# Editing a helical minibinder against a Bacillaceae winged helix-turn-helix protein

The starting design was an 83-residue minibinder that laid its second and third helices against a winged helix-turn-helix domain-containing protein from Bacillaceae. All structures and outcomes here were computed rather than measured, with each edit judged by how a structure prediction model rated the interface.

Target sequence: MDKDNGFPNNKQLREATLIALEELGGSAKTQDINAKVIELLEIPEDIVKLPHPDGVCTLLDYRLRWARTDLKGIRSIENTKRGIWSLVHIQKNDFN

Starting design: SEAPIDAAVADFIAKVLKALPGDIKNDYQKEVVEDQVAEHMYNAYDKYVEEGLTEKEAAEVVARKVNKNLDIIVGALREALNQ

This is the structural model for those sequences.
């Protein structure tokens, strides 16, 4: 995945989201996860503030929302309640 | 006594789904679209309430903004579904 101007690619955002959740104790508010991802990836403020064309969120917010959707789709995280995401602890018998 | 934001989210999801009928091929993709729209709107709503808007004001602002940008939102979802 090609990335220009310091904007993380989808893989970086997914991996950093998982690390952020681990460092926050396995469950955290979306806002806290995103702040930790920004810290982990050292994302410059001028990139963090880039707007999404929909006029409602930042481009980074949009990209991080898709990272969470992808991680949920592969059962790595779950939206345990509105605004809170948690690591999924997969039981051995679910995969064995 | 349905909260205004819940009604706004349900209404906008319906509009988005109508705009994507050929792009959604299964129940999983439909759930992804619904979840994306809902998270988008609730996050914006929560920020406006934290900034001091009433629940009604926040719901109205969010609804206005997403409806104004329906084509952009649908276009982004269509692109994501076709990856």
């Amino acid at each position: 995945m090609d990335k220009d101007n310091g904007f993380p690619n989808n893989k970086q955002l997914r991996e950093a989201t998982l690390i952020a959740l681990e460092e926050l104790g396995g469950s955290a508010k979306t806002q806290d996860i995103n702040a930790k991802v920004i810290e982990l990836l050292e994302i410059p403020e001028d990139i963090v503030k880039l707007p999404h064309p929909d006029g409602v969120c930042t481009l980074l917010d949009y990209r991080l929302r898709w990272a969470r959707t992808d991680l949920k789709g592969i059962r790595s995280i779950e939206n345990t309640k509105r605004g809170i995401w948690s690591l999924v602890h997969i039981q051995k018998n679910d995969f064995n | 006594s349905e909260a205004p934001i819940d009604a706004a989210v349900a209404d906008f999801i319906a509009k988005v789904l109508k705009a994507l009928p050929g792009d959604i091929k299964n129940d999983y993709q439909k759930e992804v679209v619904e979840d994306q729209v809902a998270e988008h709107m609730y996050n914006a709503y929560d920020k406006y309430v934290e900034e001091g808007l009433t629940e009604k004001e926040a719901a109205e602002v969010v609804a206005r903004k997403v409806n104004k940008n329906l084509d952009i939102i649908v276009g982004a979802l269509r692109e994501a579904l076709n990856q």

Binder helix 2 ran along the target helix that carries D61, Y62, R65, W66, R68, T69 and K72. Its V32 and Q36 sat against the target's W66 and T69, while D35, E39, D46 and K47 formed salt bridges with the target's K72, R68, R82 and D61, respectively. Binder helix 3 followed the target's H52 to C57 loop and continued past Y62 to W66.

Each design was compared with the parent, meaning the best design up to that point. Edited positions always belong to the binder.

## Helix 2 and the face around the target's R65

The first design carried H40->R/A76->L, and its predicted affinity decreased. H40 had hydrogen bonded to the target's D54 and R65 while resting against V56, C57 and R65. Arginine made a salt bridge with D54, but lost the C57 contact and put a positive charge near R65. On helix 3, A76 had lain against the target's Y62, whereas leucine only grazed Y62 and H52. The binder's V66 also gained a contact with the target's V56. Charge repulsion is a plausible cause of the decline, though the two edits could not be separated.

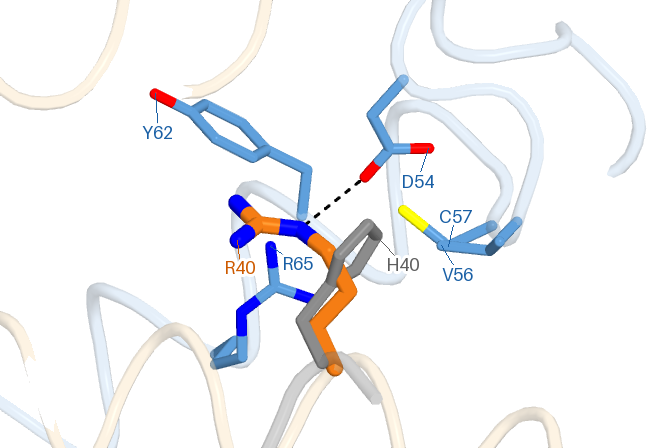
H40->R beside the target's D54, V56, C57 and R65, with the old side chain in gray, the new one in orange and target residues in blue. Only one of the repeated predictions is pictured each time, with dashes for its possible hydrogen bonds; a bond that most other predictions lack is treated as absent in the text.

E39->R was predicted to be very harmful. The glutamate had lain against the target's R65 and paired with R68, and with arginine the model could no longer place the binder reliably. Reversing the charge next to those arginines probably turned attraction into repulsion.

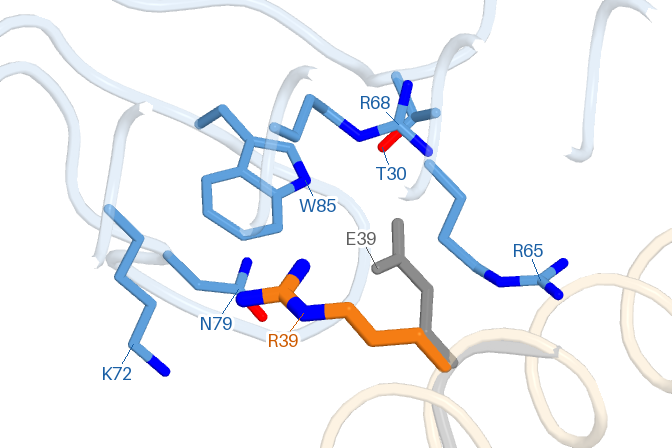
E39->R laid onto the parent's pose, near the target's R65, R68, K72 and W85.

With Q36->M, predicted affinity fell sharply. Q36 had hydrogen bonded to the target's R65, W66 and T69 and also nestled against R65 and W66. Methionine is similar in size but lacks the amide that donates and accepts those bonds, which may be why no dependable binding mode emerged.

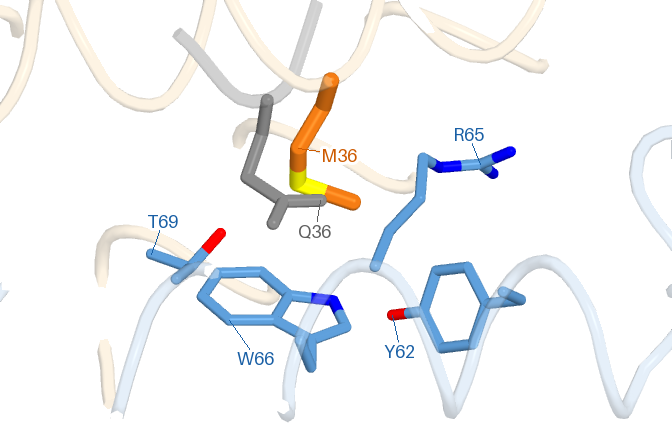
Q36->M among the target's Y62, R65, W66 and T69.

Q36->R was also expected to be a far weaker binder, and its placement was uncertain. An arginine side chain can donate hydrogen bonds but cannot accept them, and it would bring extra length and a positive charge next to the target's R65. Polarity alone did not seem enough to replace the glutamine.

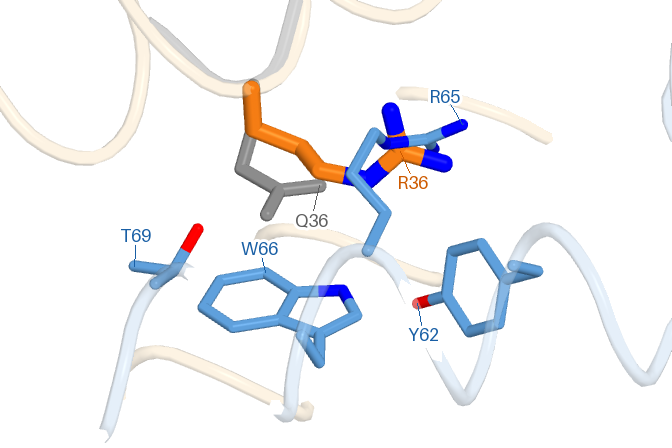
Q36->R laid onto the parent's pose, with the target's Y62, R65, W66 and T69.

## Helix 3 and the neighboring salt bridge

The predicted effect of A80->I was negative. Both alanine and isoleucine touched the target's W66, so the added bulk found no new partner. The contacts did not explain the loss, although a side chain that branches close to the backbone may fit awkwardly here.

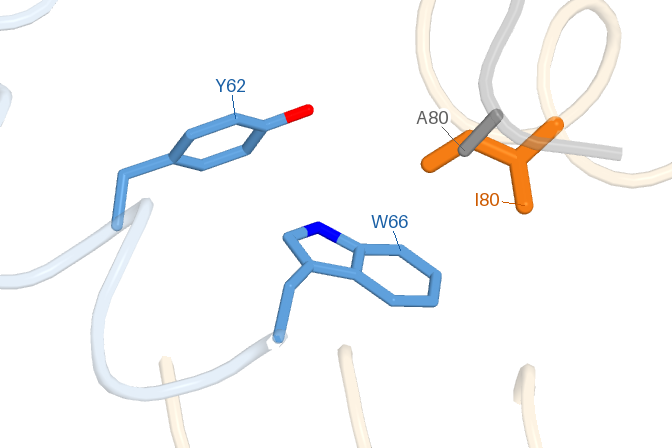
A80->I next to the target's Y62 and W66.

L77->V lowered predicted affinity. Leucine had reached the target's W66, while the shorter valine kept no consistent contact with the target. Leucine's extra carbon apparently supplied the reach needed to help cover the tryptophan ring.

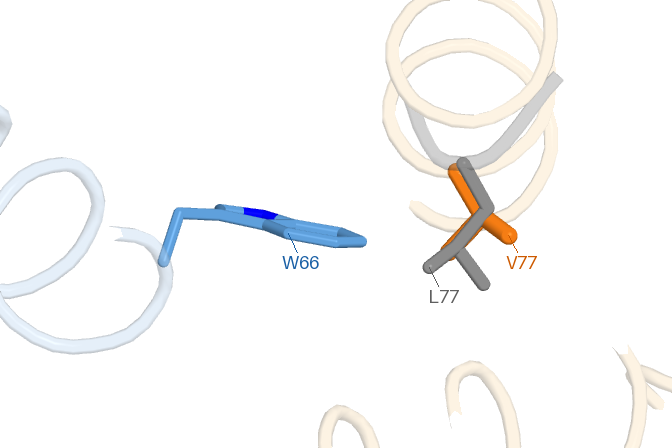
L77->V and the target's W66.

On helix 2, E39->W had a strongly negative predicted effect. The model lost confidence in how the two proteins met. Tryptophan can stack against arginine, but it could not reproduce the glutamate's salt bridge to the target's R68, and its large ring may have been hard to accommodate.

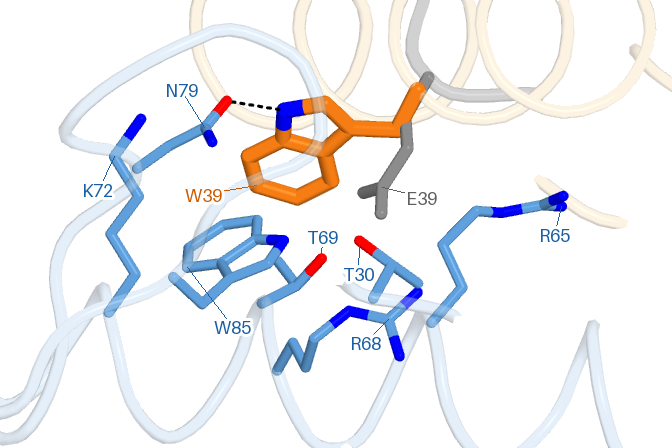
E39->W near the target's R65, R68, T69 and W85.

I72->V was predicted to be harmless, with no clear gain either. Valine sat against the target's P53 and D54 just as isoleucine had, suggesting that the missing carbon contributed little. The parent kept I72.

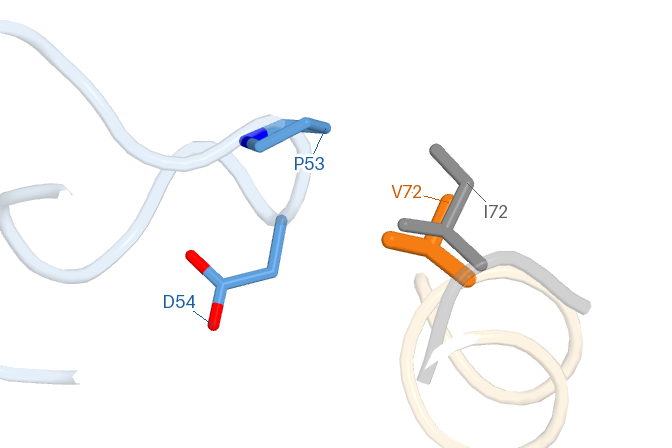
I72->V against the target's P53 and D54.

For A76->F, predicted affinity increased. Alanine had touched only the target's Y62, while phenylalanine kept that contact and extended to H52 and P53. Aromatic rings pack well against proline and against other rings, and this one seemed to fill the space between the target's loop and helix. Leucine had reached the same area only marginally. The F76 design became the parent.

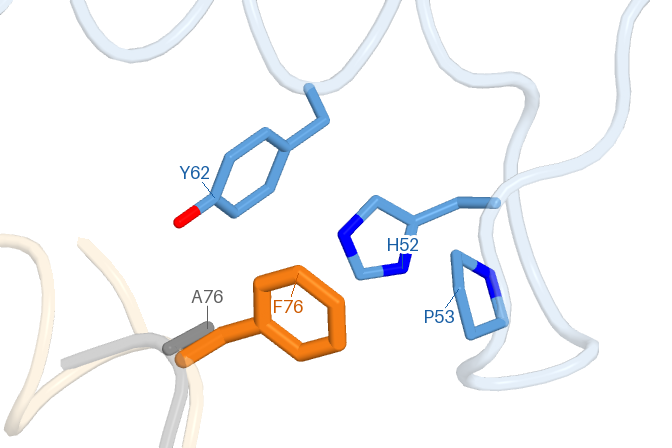
A76->F with the target's H52, P53 and Y62.

## The polar center and the edges of the interface

E39->Q/F76->H was expected to bind much more weakly than this parent. Q39 stayed against the target's R65, touched W85 and hydrogen bonded to R68 and T69, but the salt bridge was gone. H76 kept the target's H52 and P53 while losing Y62. Both the neutralized charge and the smaller, more polar ring could have contributed.

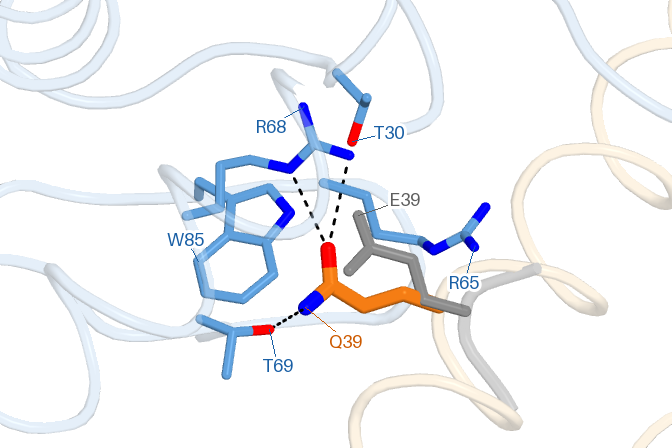
E39->Q among the target's R65, R68, T69 and W85.

Q36->M, now made with F76 present, was again predicted to be very harmful. In this parent, Q36 hydrogen bonded to the backbone of the target's R65, in addition to its bonds with R65, W66 and T69. Methionine once more left the binder without a reliable position, so better packing on helix 3 did not appear to compensate for losing that network.

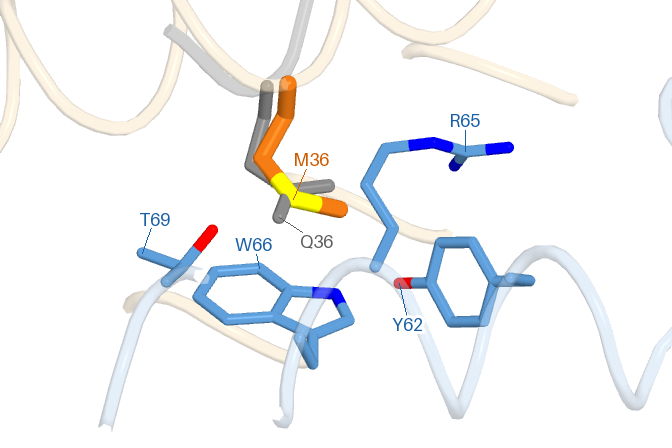
Q36->M in the F76 parent, with the target's Y62, R65, W66 and T69.

K65->W brought a large decrease in predicted affinity. The binder's lysine had rested on the target's V56, and tryptophan touched both V56 and G55. However, the binder's N69 lost its hydrogen bond to the backbone of the target's D54. The bulky ring may have disturbed how helix 3 met the loop, a reminder that an added contact can come at a neighbor's expense.

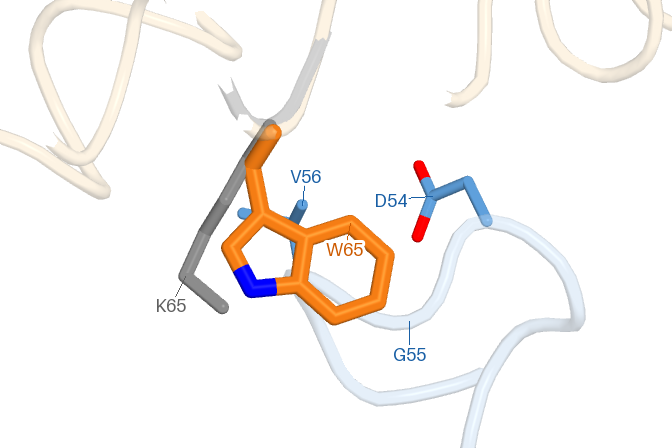
K65->W beside the target's D54, G55 and V56.

The predicted effect of E31->Q/E39->Q was negative. E31 had only brushed the target's K72, and Q31 had no persistent partner. Q39 again exchanged the salt bridge to the target's R68 for hydrogen bonds to R68 and T69, while touching R65 and W85. Since E31 was so peripheral, position 39 was the likelier cause, but both edits removed negative charge near a basic surface and neither was made alone.

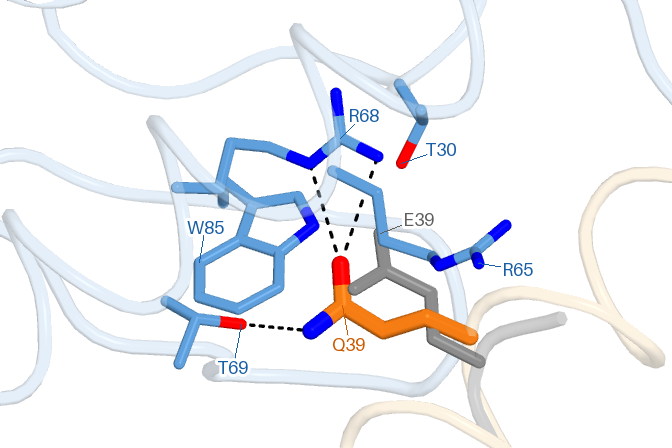
E39->Q, from the E31->Q/E39->Q design, with the target's R65, R68, T69 and W85.

## Around the target's W66 and V56

V32->M was expected to be a much weaker binder. Methionine touched the target's W66 and T69, as valine had, so the contacts offered no explanation. One possibility is that this spot suits a compact, branched side chain better than a long, flexible one.

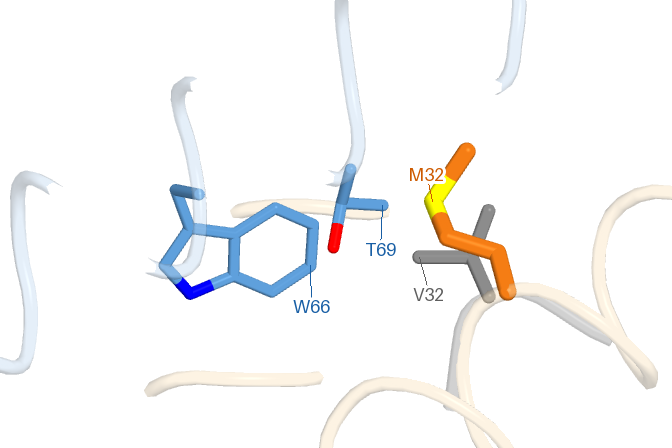
V32->M against the target's W66 and T69.

D35->E/A80->Q was predicted to be helpful. E35 preserved the salt bridge to the target's K72, and Q80 lay against W66 as alanine had. With the partners unchanged, the source of the gain was unclear. Glutamate has more reach than aspartate and generally suits helices better, while glutamine, unlike the isoleucine tried earlier, can lie along a ring without branching near the backbone. Neither edit could be credited individually, and both passed into the new parent.

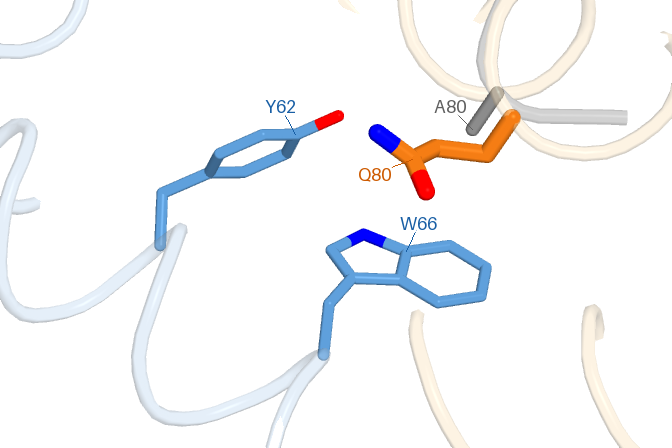
A80->Q next to the target's Y62 and W66.

V32->I left predicted affinity about the same. Isoleucine held on to the target's W66 but no longer touched T69. Its tolerance fitted the idea that a valine-like shape suits this position, though methionine had been tried in a different parent. V32 stayed.

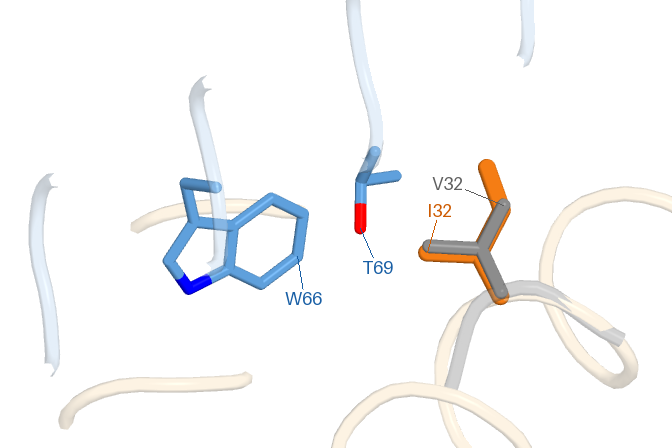
V32->I with the target's W66 and T69.

With H40->L, predicted affinity increased. Leucine gave up histidine's hydrogen bonds to the target's D54 and R65 but remained against V56, C57 and R65. Elsewhere, the binder's E39 gained a hydrogen bond to the target's W85, and Q80 gained one to Y62. The site may be better understood as a nonpolar patch, formed by V56, C57 and the hydrocarbon stem of R65, where an uncharged aliphatic side chain lets the binder settle. That reading also fitted the earlier decline with arginine. L40 was carried forward.

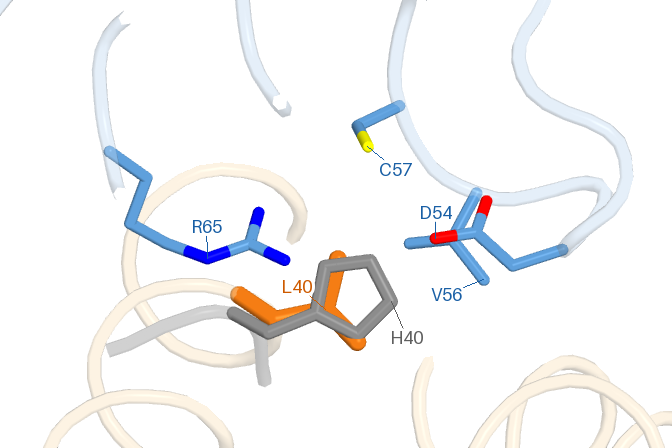
H40->L among the target's D54, V56, C57 and R65.

## The assembled interface

The best design combined D35->E/H40->L/A76->F/A80->Q. It was expected to be a far stronger binder than the starting design, and its interface was modelled with confidence.

Final design: SEAPIDAAVADFIAKVLKALPGDIKNDYQKEVVEEQVAELMYNAYDKYVEEGLTEKEAAEVVARKVNKNLDIIVGFLREQLNQ

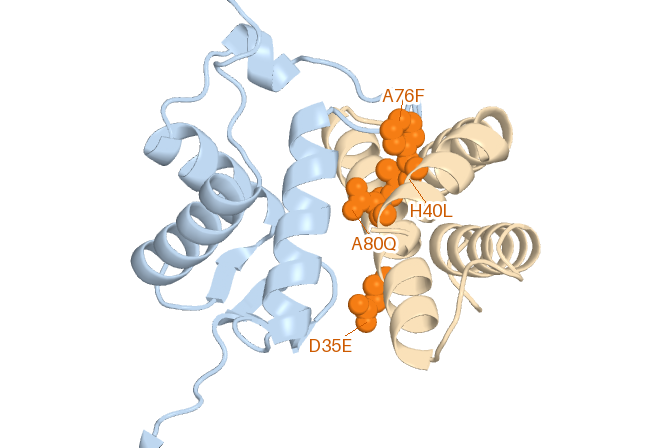
The whole final complex, with the target in pale blue, the binder in pale orange and the side chains that differ from the start as orange spheres.

## What this target wants from a binder

The predictions favored a precise polar center on helix 2, with glutamine at 36 bonding to the target's R65, W66 and T69, and glutamate at 39 pairing with R68. Every design that replaced either fared worse. An acid at 35 faced the target's K72. The binder's D46 and K47 made further salt bridges and Y42 lay against the target's R82, though these were never edited.

Around that center, the predictions favored nonpolar side chains of the right shape: valine or isoleucine at 32, leucine at 40 against the target's V56 and C57, phenylalanine at 76 across H52, P53 and Y62, and leucine at 77 reaching W66. Position 72 accepted isoleucine or valine. Glutamine at 80 was favored in combination with glutamate at 35.

They argued against positive charge near the target's R65 and R68, removing the amide at 36 or the acid at 39, methionine at 32, shortening 77 to valine, and isoleucine at 80. They also disfavored tryptophan at binder position 65, which cost the binder's N69 its hold on the backbone of the target's loop.